Minibinder variants against DNA ligase

The target is DNA ligase, possibly a single domain of it: MLSYTCYVNNIDTLSEEIQNILDKGLEGVILKYPNELYIPGKRKWLKVKRDYLNNGSMADSADLVVLGAYYGKGKRYGGIKSIFLMGCYDKETDTWKTVTKCSGFNDETLKELQSIDMIKISKNKDKIPNWLIINSIHYPDFIIKDPKSSPVWEIIGYEFTKSPSHTANGISIRFPRCKNIRNDKNWLSATSLQELISIYKESK

Starting binder: SMSDIADNIAFMLSPLIVNRLGKTEDEVMDNPPTVTLKPGNKFVIRLGENITLVFTSKSEEEKEEDLKRLLQYLIDEVKKDEQ

Here is the predicted structure of the unmutated complex.
């Protein structure tokens, strides 16, 4: 397995290195810098601005309920639950609908998330509970034991989008991440399907 | 907060990986980019399993500004891809 570590102390150089990786991939970077490198700042941007993070376009969000989990992949995440199935309650049908998967937790948080009370179902269609409306492409390795007792997470994303494989009116979140674990909320105060539909319409 | 800025950097890296490296959104989901704040004036960017970028700011005071500058750069790059 090829790996690459780069040490940088100048933000323009860091930006250039990220650009090189995005343009050329890992192999191109390794051929140029075959060992771990200290890369001093060699290029300045033409314009320096005062940076700020008032990025009101950063994310739409929804408070979603954990419905299940998947084993992670690779050496970093193999054998643990690192990807979580997020969904919402549909009060018209008394069922739970899927919205998105969520990952990207740091190691300490991920260790804590292993304690969420789930039943291993190994993607077995016969073990999908009747309260869950889910497309077979998303069958999880683990299902939440009781969705009405499950954690609520604030999920942010680049935008709300349509994804036909999800069952919450096909509404999904693009590039989702968990912003906050909402210990102050439960399934009743989470975003319902009906609320999600309204949020989606207003985001477009 | 510095933690929010780091999360937003990781968030902006995801669409760039899809658009420029040709990864699928599912592949990014399986191993998303991360930004980890380290003690002192360091932060670490991971791009998948194999790429690590370790940044050291000139001082702890400059760390937040460095993160803000990186975030703005990535926002601008995402906007270019959305053209």
């Amino acid at each position: 397995m090829l790996s690459y570590t780069c040490y940088v102390n100048n933000i323009d150089t860091l930006s250039e290195e990220i650009q090189n990786i995005l343009d050329k991939g890992l192999e191109g970077v390794i051929l140029k810098y075959p060992n771990e490198l200290y890369i001093p700042g060699k290029r300045k941007w033409l314009k320096v601005k005062r940076d700020y993070l008032n990025n009101g376009s950063m994310a739409d969000s929804a408070d979603l309920v954990v419905l299940g989990a998947y084993y992670g992949k690779g050496k970093r995440y193999g054998g643990i639950k690192s990807i979580f199935l997020m969904g919402c309650y549909d009060k018209e049908t008394d069922t739970w609908k899927t919205v998105t998967k969520c990952s990207g937790f740091n190691d300490e948080t991920l260790k804590e998330l292993q304690s969420i009370d789930m039943i291993k179902i190994s993607k077995n269609k016969d073990k999908i509970p009747n309260w869950l409306i889910i497309n077979s492409i998303h069958y999880p390795d683990f299902i939440i034991k009781d969705p009405k007792s499950s954690p609520v997470w604030e999920i942010i994303g680049y935008e709300f989008t349509k994804s036909p494989s999800h069952t919450a009116n096909g509404i999904s979140i693009r590039f989702p991440r968990c912003k906050n674990i909402r210990n102050d909320k439960n399934w009743l105060s989470a975003t319902s399907l009906q609320e999600l539909i309204s949020i989606y319409k207003e985001s477009k | 907060s510095m933690s929010d800025i780091a999360d937003n950097i990781a968030f902006m890296l995801s669409p760039l990986i899809v658009n420029r490296l040709g990864k699928t959104e599912d592949e990014v989901m399986d191993n998303p980019p991360t930004v980890t704040l380290k003690p002192g004036n360091k932060f670490v960017i991971r791009l998948g399993e194999n790429i690590t970028l370790v940044f050291t700011s000139k001082s702890e005071e400059e760390k937040e500004e460095d993160l803000k500058r990186l975030l703005q750069y990535l926002i601008d790059e995402v906007k270019k891809d959305e053209q």

All structures and binding changes here are computed by a model that scores predicted interfaces, and none is measured.

The first mutant has methionine in place of Phe55, a binder strand 3 residue lying against target Val8, Asn9, Asn10, Ile11 and Leu14. It outperforms the start in silico and becomes the baseline. Met55 touches the same residues, so its flexible, nonpolar chain may simply fit this patch better than a rigid ring.

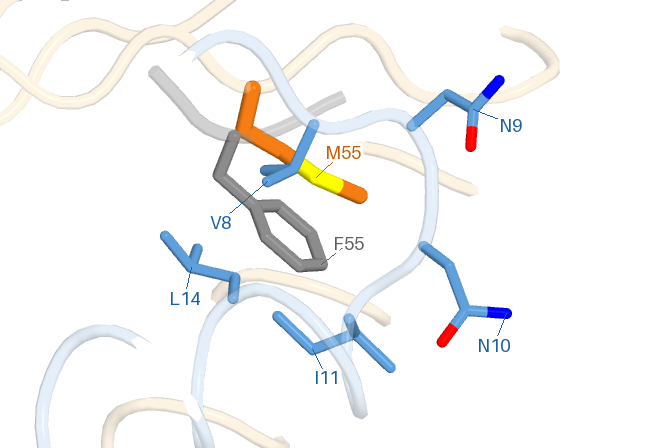
Methionine (new, orange) in place of Phe55 (old, gray), with target Val8 to Ile11 and Leu14 (blue). Dashes in these pictures mark polar contacts in a single prediction; the discussion ignores those that don't recur across predictions.

The next mutant has glutamate in place of Leu21, leucine in place of Pro32, phenylalanine in place of Ile75 and methionine in place of Gln83. The first three touch target Leu22, Ser103/Gly104 and Leu53, respectively. The calculation strongly disfavors it. The binder shifts and Glu21 loses Leu22, so a charge at a hydrophobic contact is one possible cause.

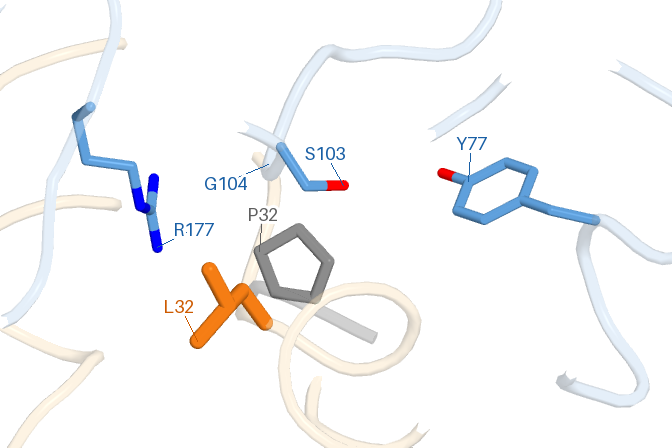
Leucine in place of Pro32, near target Ser103 and Gly104.

Arginine in place of Asn19 and lysine in place of Thr34, both marginal contacts, come with methionine in place of Leu47 and leucine in place of Thr56. Leu47 rests on target Ile21, and Thr56 pairs backbones with target Val8. This mutant is far inferior by the score. Lys34 gains a hydrogen bond, but Met47 only grazes Ile21, and that looser packing may contribute.

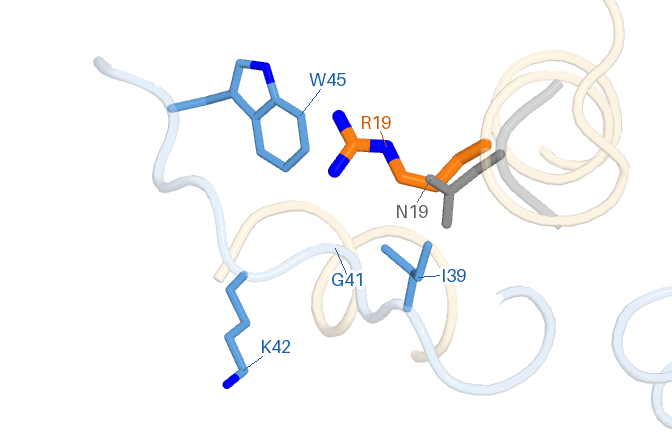
Arginine in place of Asn19, near target Lys42 and Trp45.

Another mutant has leucine in place of Asn31, proline in place of Thr56, lysine in place of Arg69 and tryptophan in place of Tyr73. The old residues meet target Tyr77 (faintly), Val8, Ile11/Asp12 and Ser15, respectively. It underperforms badly in silico. Leu31 and Trp73 add packing, but Lys69 lacks the Asp12 salt bridge, and proline, having no amide hydrogen, drops the backbone bond to Val8. Either loss could matter.

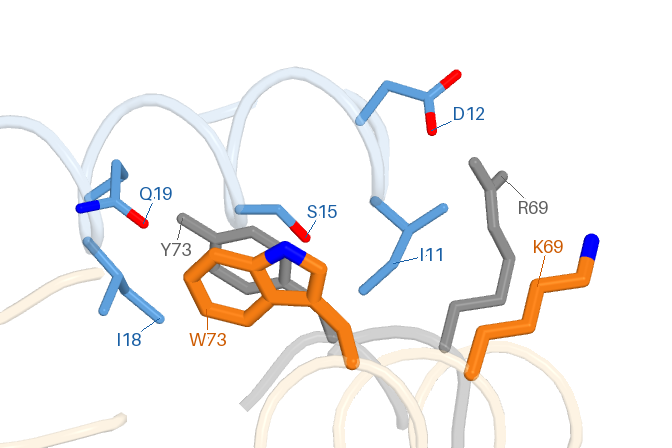
Tryptophan in place of Tyr73 and lysine in place of Arg69, near target Asp12 and Ser15.

Asparagine in place of Lys23 changes a binder loop residue with no lasting target contact. The calculation disfavors the swap. Asn23 only brushes target Leu31 and Lys32, and the local contacts do not explain the result.

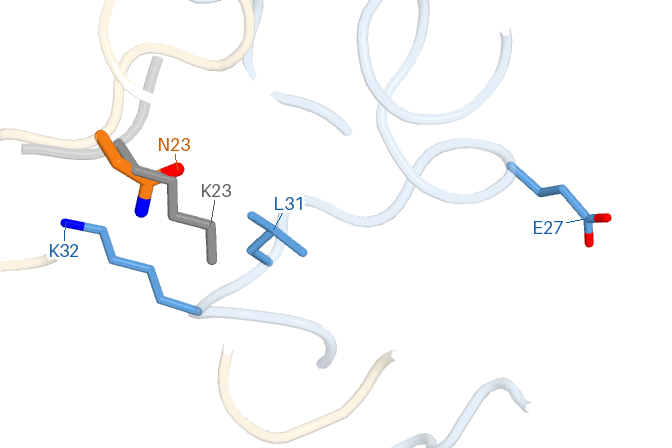
Asparagine in place of Lys23, near target Glu27, Leu31 and Lys32.

Lysine in place of Met55 alters the side chain covering target Val8 to Ile11 and Leu14. A much weaker binder is expected. Lys55 keeps those neighbors and hydrogen-bonds to the target Asn9 backbone, which probably cannot repay the cost of placing a charge among nonpolar side chains.

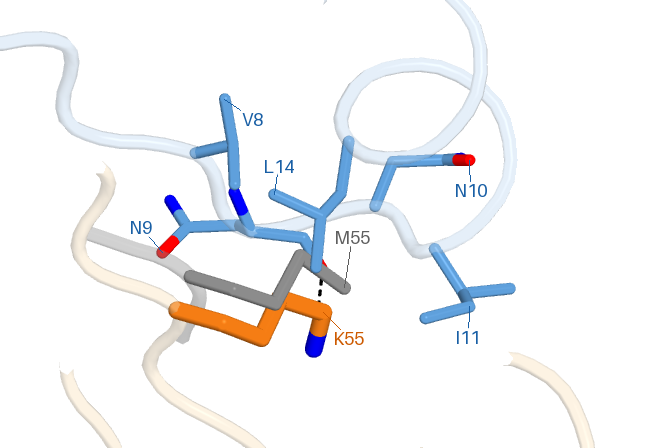
Lysine in place of Met55, near target Asn9, Ile11 and Leu14.

Valine goes in place of both Pro15, which sits against target Tyr158 and Phe175, and Gln83, which has no stable partner. The pair is superior by the score and joins the baseline. Val15 also reaches target Leu46, while Val83 stays free. The binder shifts, and its Ser3 and Asp4 bond to target Lys179. A reseated helix 1 may be responsible, though neither swap is isolated.

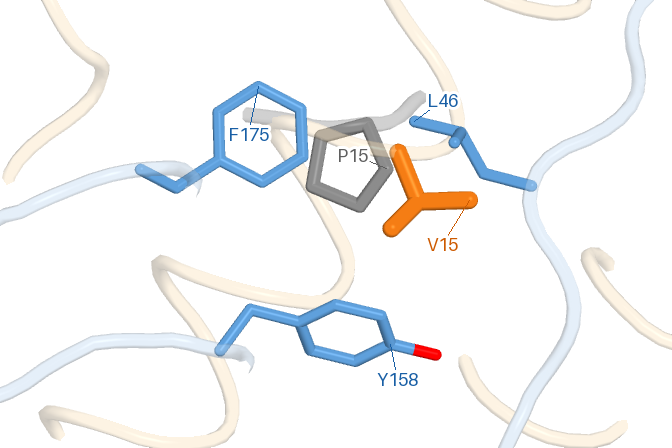
Valine in place of Pro15, near target Leu46, Tyr158 and Phe175.

Lysine in place of Met55, on the target's Val8 to Leu14 patch, now accompanies tryptophan in place of Tyr73, which touches target Ser15 and hydrogen-bonds to Gln19. The mutant underperforms the baseline in silico. Trp73 trades that bond for packing against target Ile18 and Gln19, and Lys55 again bonds to Asn9. The lysine is the likelier cause, given its effect alone.

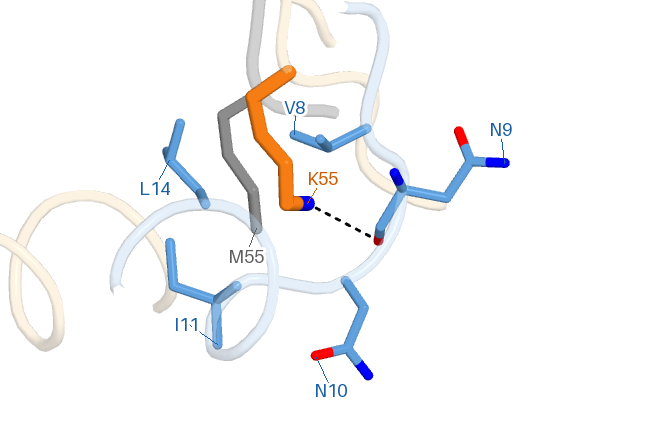
Lysine in place of Met55, beside target Val8 to Ile11 and Leu14.

Next come phenylalanine in place of Leu16, which contacts target Leu22, and asparagine in place of Arg69, which meets target Ile11 and forms a salt bridge with Asp12. The pair is heavily disfavored by the calculation. Phe16 retains its contact, but the short, neutral Asn69 loses both partners, a plausible source of the drop.

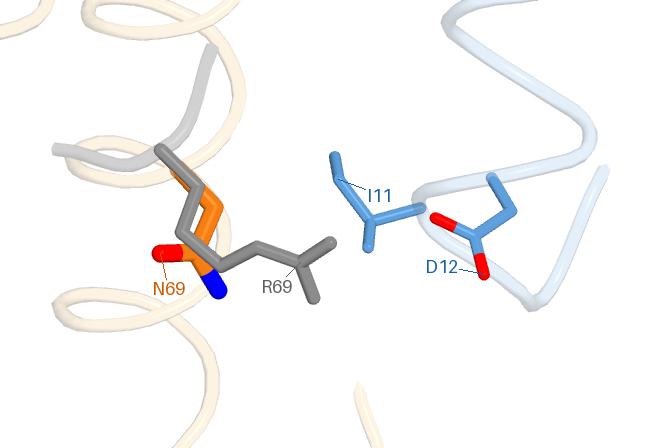
Asparagine in place of Arg69, near target Ile11 and Asp12.

Glutamate in place of Ser3 and glutamine in place of Asp4 change two partners of target Lys179. With them come alanine in place of Leu21 and valine in place of Ile51, both on the hydrophobic surface around target Ile21, Leu22 and Leu26. This mutant is expected to be a weaker binder. Both bonds to Lys179 vanish, Ala21 loses contact and Val51 covers less surface, so polar and nonpolar losses may share the blame.

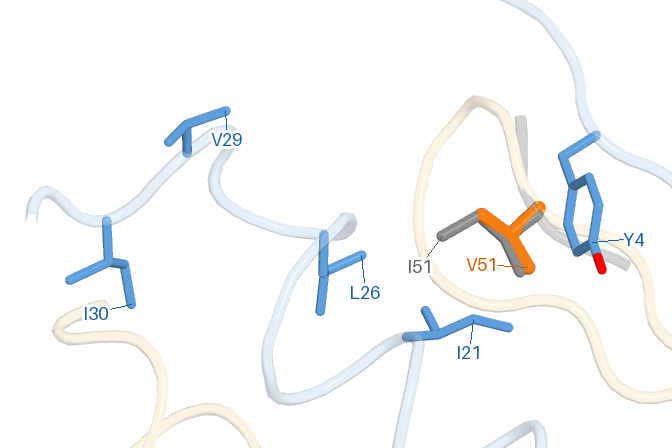
Valine in place of Ile51, near target Tyr4, Ile21 and Leu26.

Isoleucine in place of Val15 enlarges the side chain facing target Leu46, Tyr158 and Phe175. It ties with the baseline by the score, and valine stays. The contacts are unchanged, suggesting that the extra carbon is tolerated but adds little.

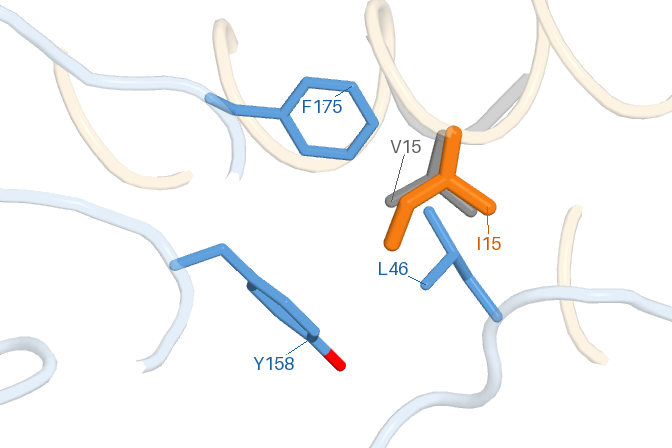
Isoleucine in place of Val15, near target Leu46, Tyr158 and Phe175.

Lysine goes in place of Ala10, a helix 1 residue tucked against target Arg177. The mutant underperforms by a wide margin in silico. Lys10 only skims target Gly104, and binder Ser3 and Asp7 let go of target Lys179. A long cation probably suffers crowding or repulsion beside the arginine.

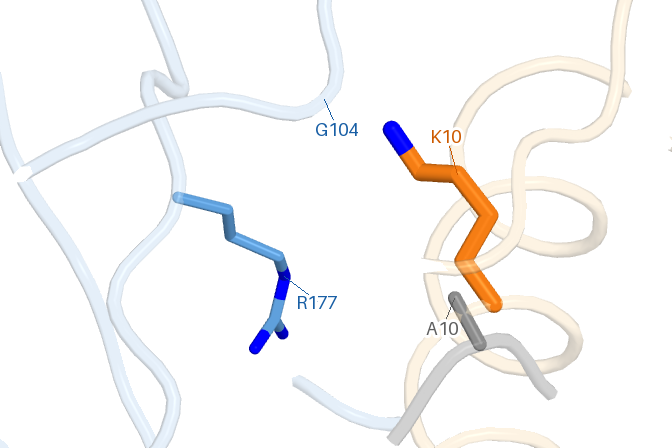
Lysine in place of Ala10, near target Gly104 and Arg177.

Tryptophan in place of Tyr73, the partner of target Ser15 and Gln19, is now tried alone. The calculation has no real preference, so the baseline stands. The larger ring spans target Ser15, Ile18 and Gln19, and the added packing may just offset the lost hydrogen bond.

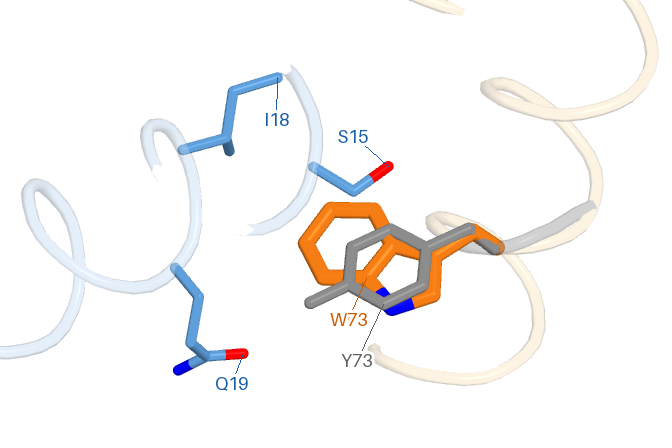
Tryptophan in place of Tyr73, near target Ser15, Ile18 and Gln19.

The following mutant combines isoleucine in place of Phe11, proline in place of Val15, tryptophan in place of Tyr73 and glutamine in place of Val83. Phe11 covers target Met58, Ile156 to Tyr158, Phe175 and Arg177, and the others sit as described above. It is favored by the calculation and becomes the baseline. Binder Ile11 gives up Met58 and Phe175, Pro15 gives up Leu46, and Trp73 again reaches Ile18. Binder Arg20 gains a backbone bond to target Leu26. Since two swaps undo an earlier gain and tryptophan alone is neutral, a better fit of the compact isoleucine is plausible, but no mutant isolates it.

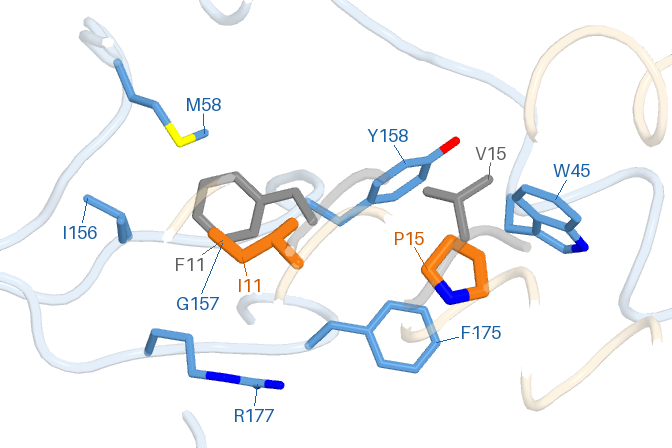
Isoleucine in place of Phe11 and proline in place of Val15, near target Ile156, Tyr158 and Phe175.

Phenylalanine in place of Ile11 is then joined by glutamate in place of Pro33, leucine in place of Ile51 and tyrosine in place of Ile75. Binder Ile11 and the Pro33 backbone both engage target Arg177, Ile51 meets target Ile21, and Ile75 grazes target Leu53 and Asn54. By the score, the result is far inferior. The binder shifts, Phe11 misses target Tyr158 and Glu33 loses the backbone bond. These losses may outweigh the new contacts of Leu51 and Tyr75.

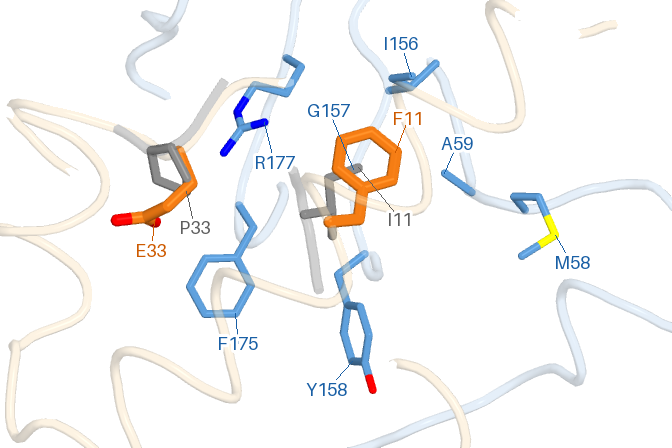
Phenylalanine in place of Ile11 and glutamate in place of Pro33, near target Tyr158 and Arg177.

Another set puts leucine in place of Asp7, valine in place of Asp30, glutamate in place of Arg46 and phenylalanine in place of Leu47. The old residues meet target Ile156/Lys179 (lightly), Lys73, Arg76 and Ile21, respectively. It performs about level in silico and is not kept. Leu7 packs more closely and Glu46 turns a like-charge pairing into a salt bridge, while Val30 forfeits the bridge to Lys73. The effects may cancel.

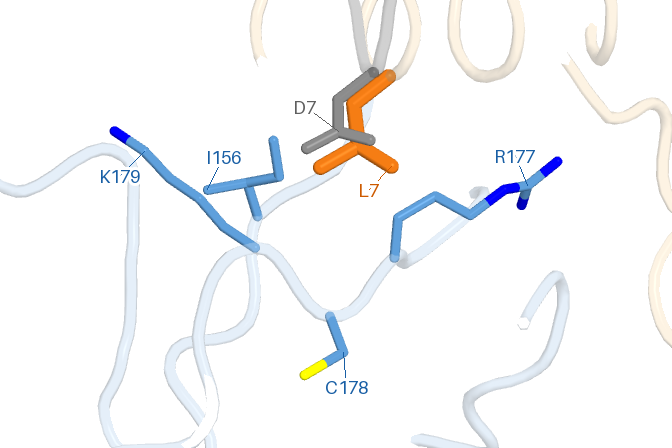
Leucine in place of Asp7, near target Ile156, Arg177 and Lys179.

Leucine in place of Asn19 and phenylalanine in place of Arg20, both near target Leu26, accompany leucine in place of Val54 and aspartate in place of Thr56, which pair with the target strand at Cys6 and Val8. The calculation disfavors this mutant. The backbone bonds survive and Leu19 reaches target Leu46, so the contacts offer no clear explanation.

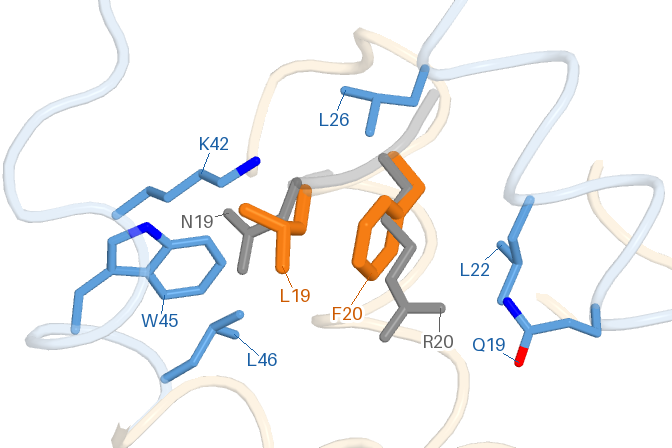
Phenylalanine in place of Arg20 and leucine in place of Asn19, near target Leu22, Leu26 and Leu46.

The best design has isoleucine in place of Phe11, methionine in place of Phe55 and tryptophan in place of Tyr73, and is expected to be a much stronger binder than the start: SMSDIADNIAIMLSPLIVNRLGKTEDEVMDNPPTVTLKPGNKFVIRLGENITLVMTSKSEEEKEEDLKRLLQWLIDEVKKDEQ

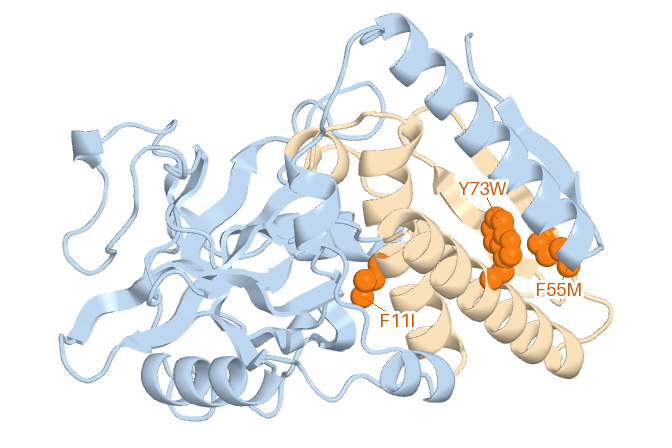
The whole complex, with the target pale blue, the binder pale orange and side chains that differ from the start as orange spheres.

The predictions favor a binder whose residues 50 to 56 pair backbones with target Tyr4 to Val8, with flexible, nonpolar methionine at position 55. Hydrophobic binder residues at 21, 47 and 51 cover the target helix around Ile21 and Leu22, Arg69 bridges to target Asp12, and either tyrosine or tryptophan serves at 73. Against the target's Ile156, Tyr158, Phe175 and Arg177 surface, helix 1 fares best with alanine at 10 and compact nonpolar residues at 11 and 15.

The clearest swaps to avoid are lysine at binder position 10 or 55 and, less severely, asparagine at 23. With less certainty, the combined mutants also argue against proline in the pairing strand, a small or charged residue at 21, and giving up Arg69.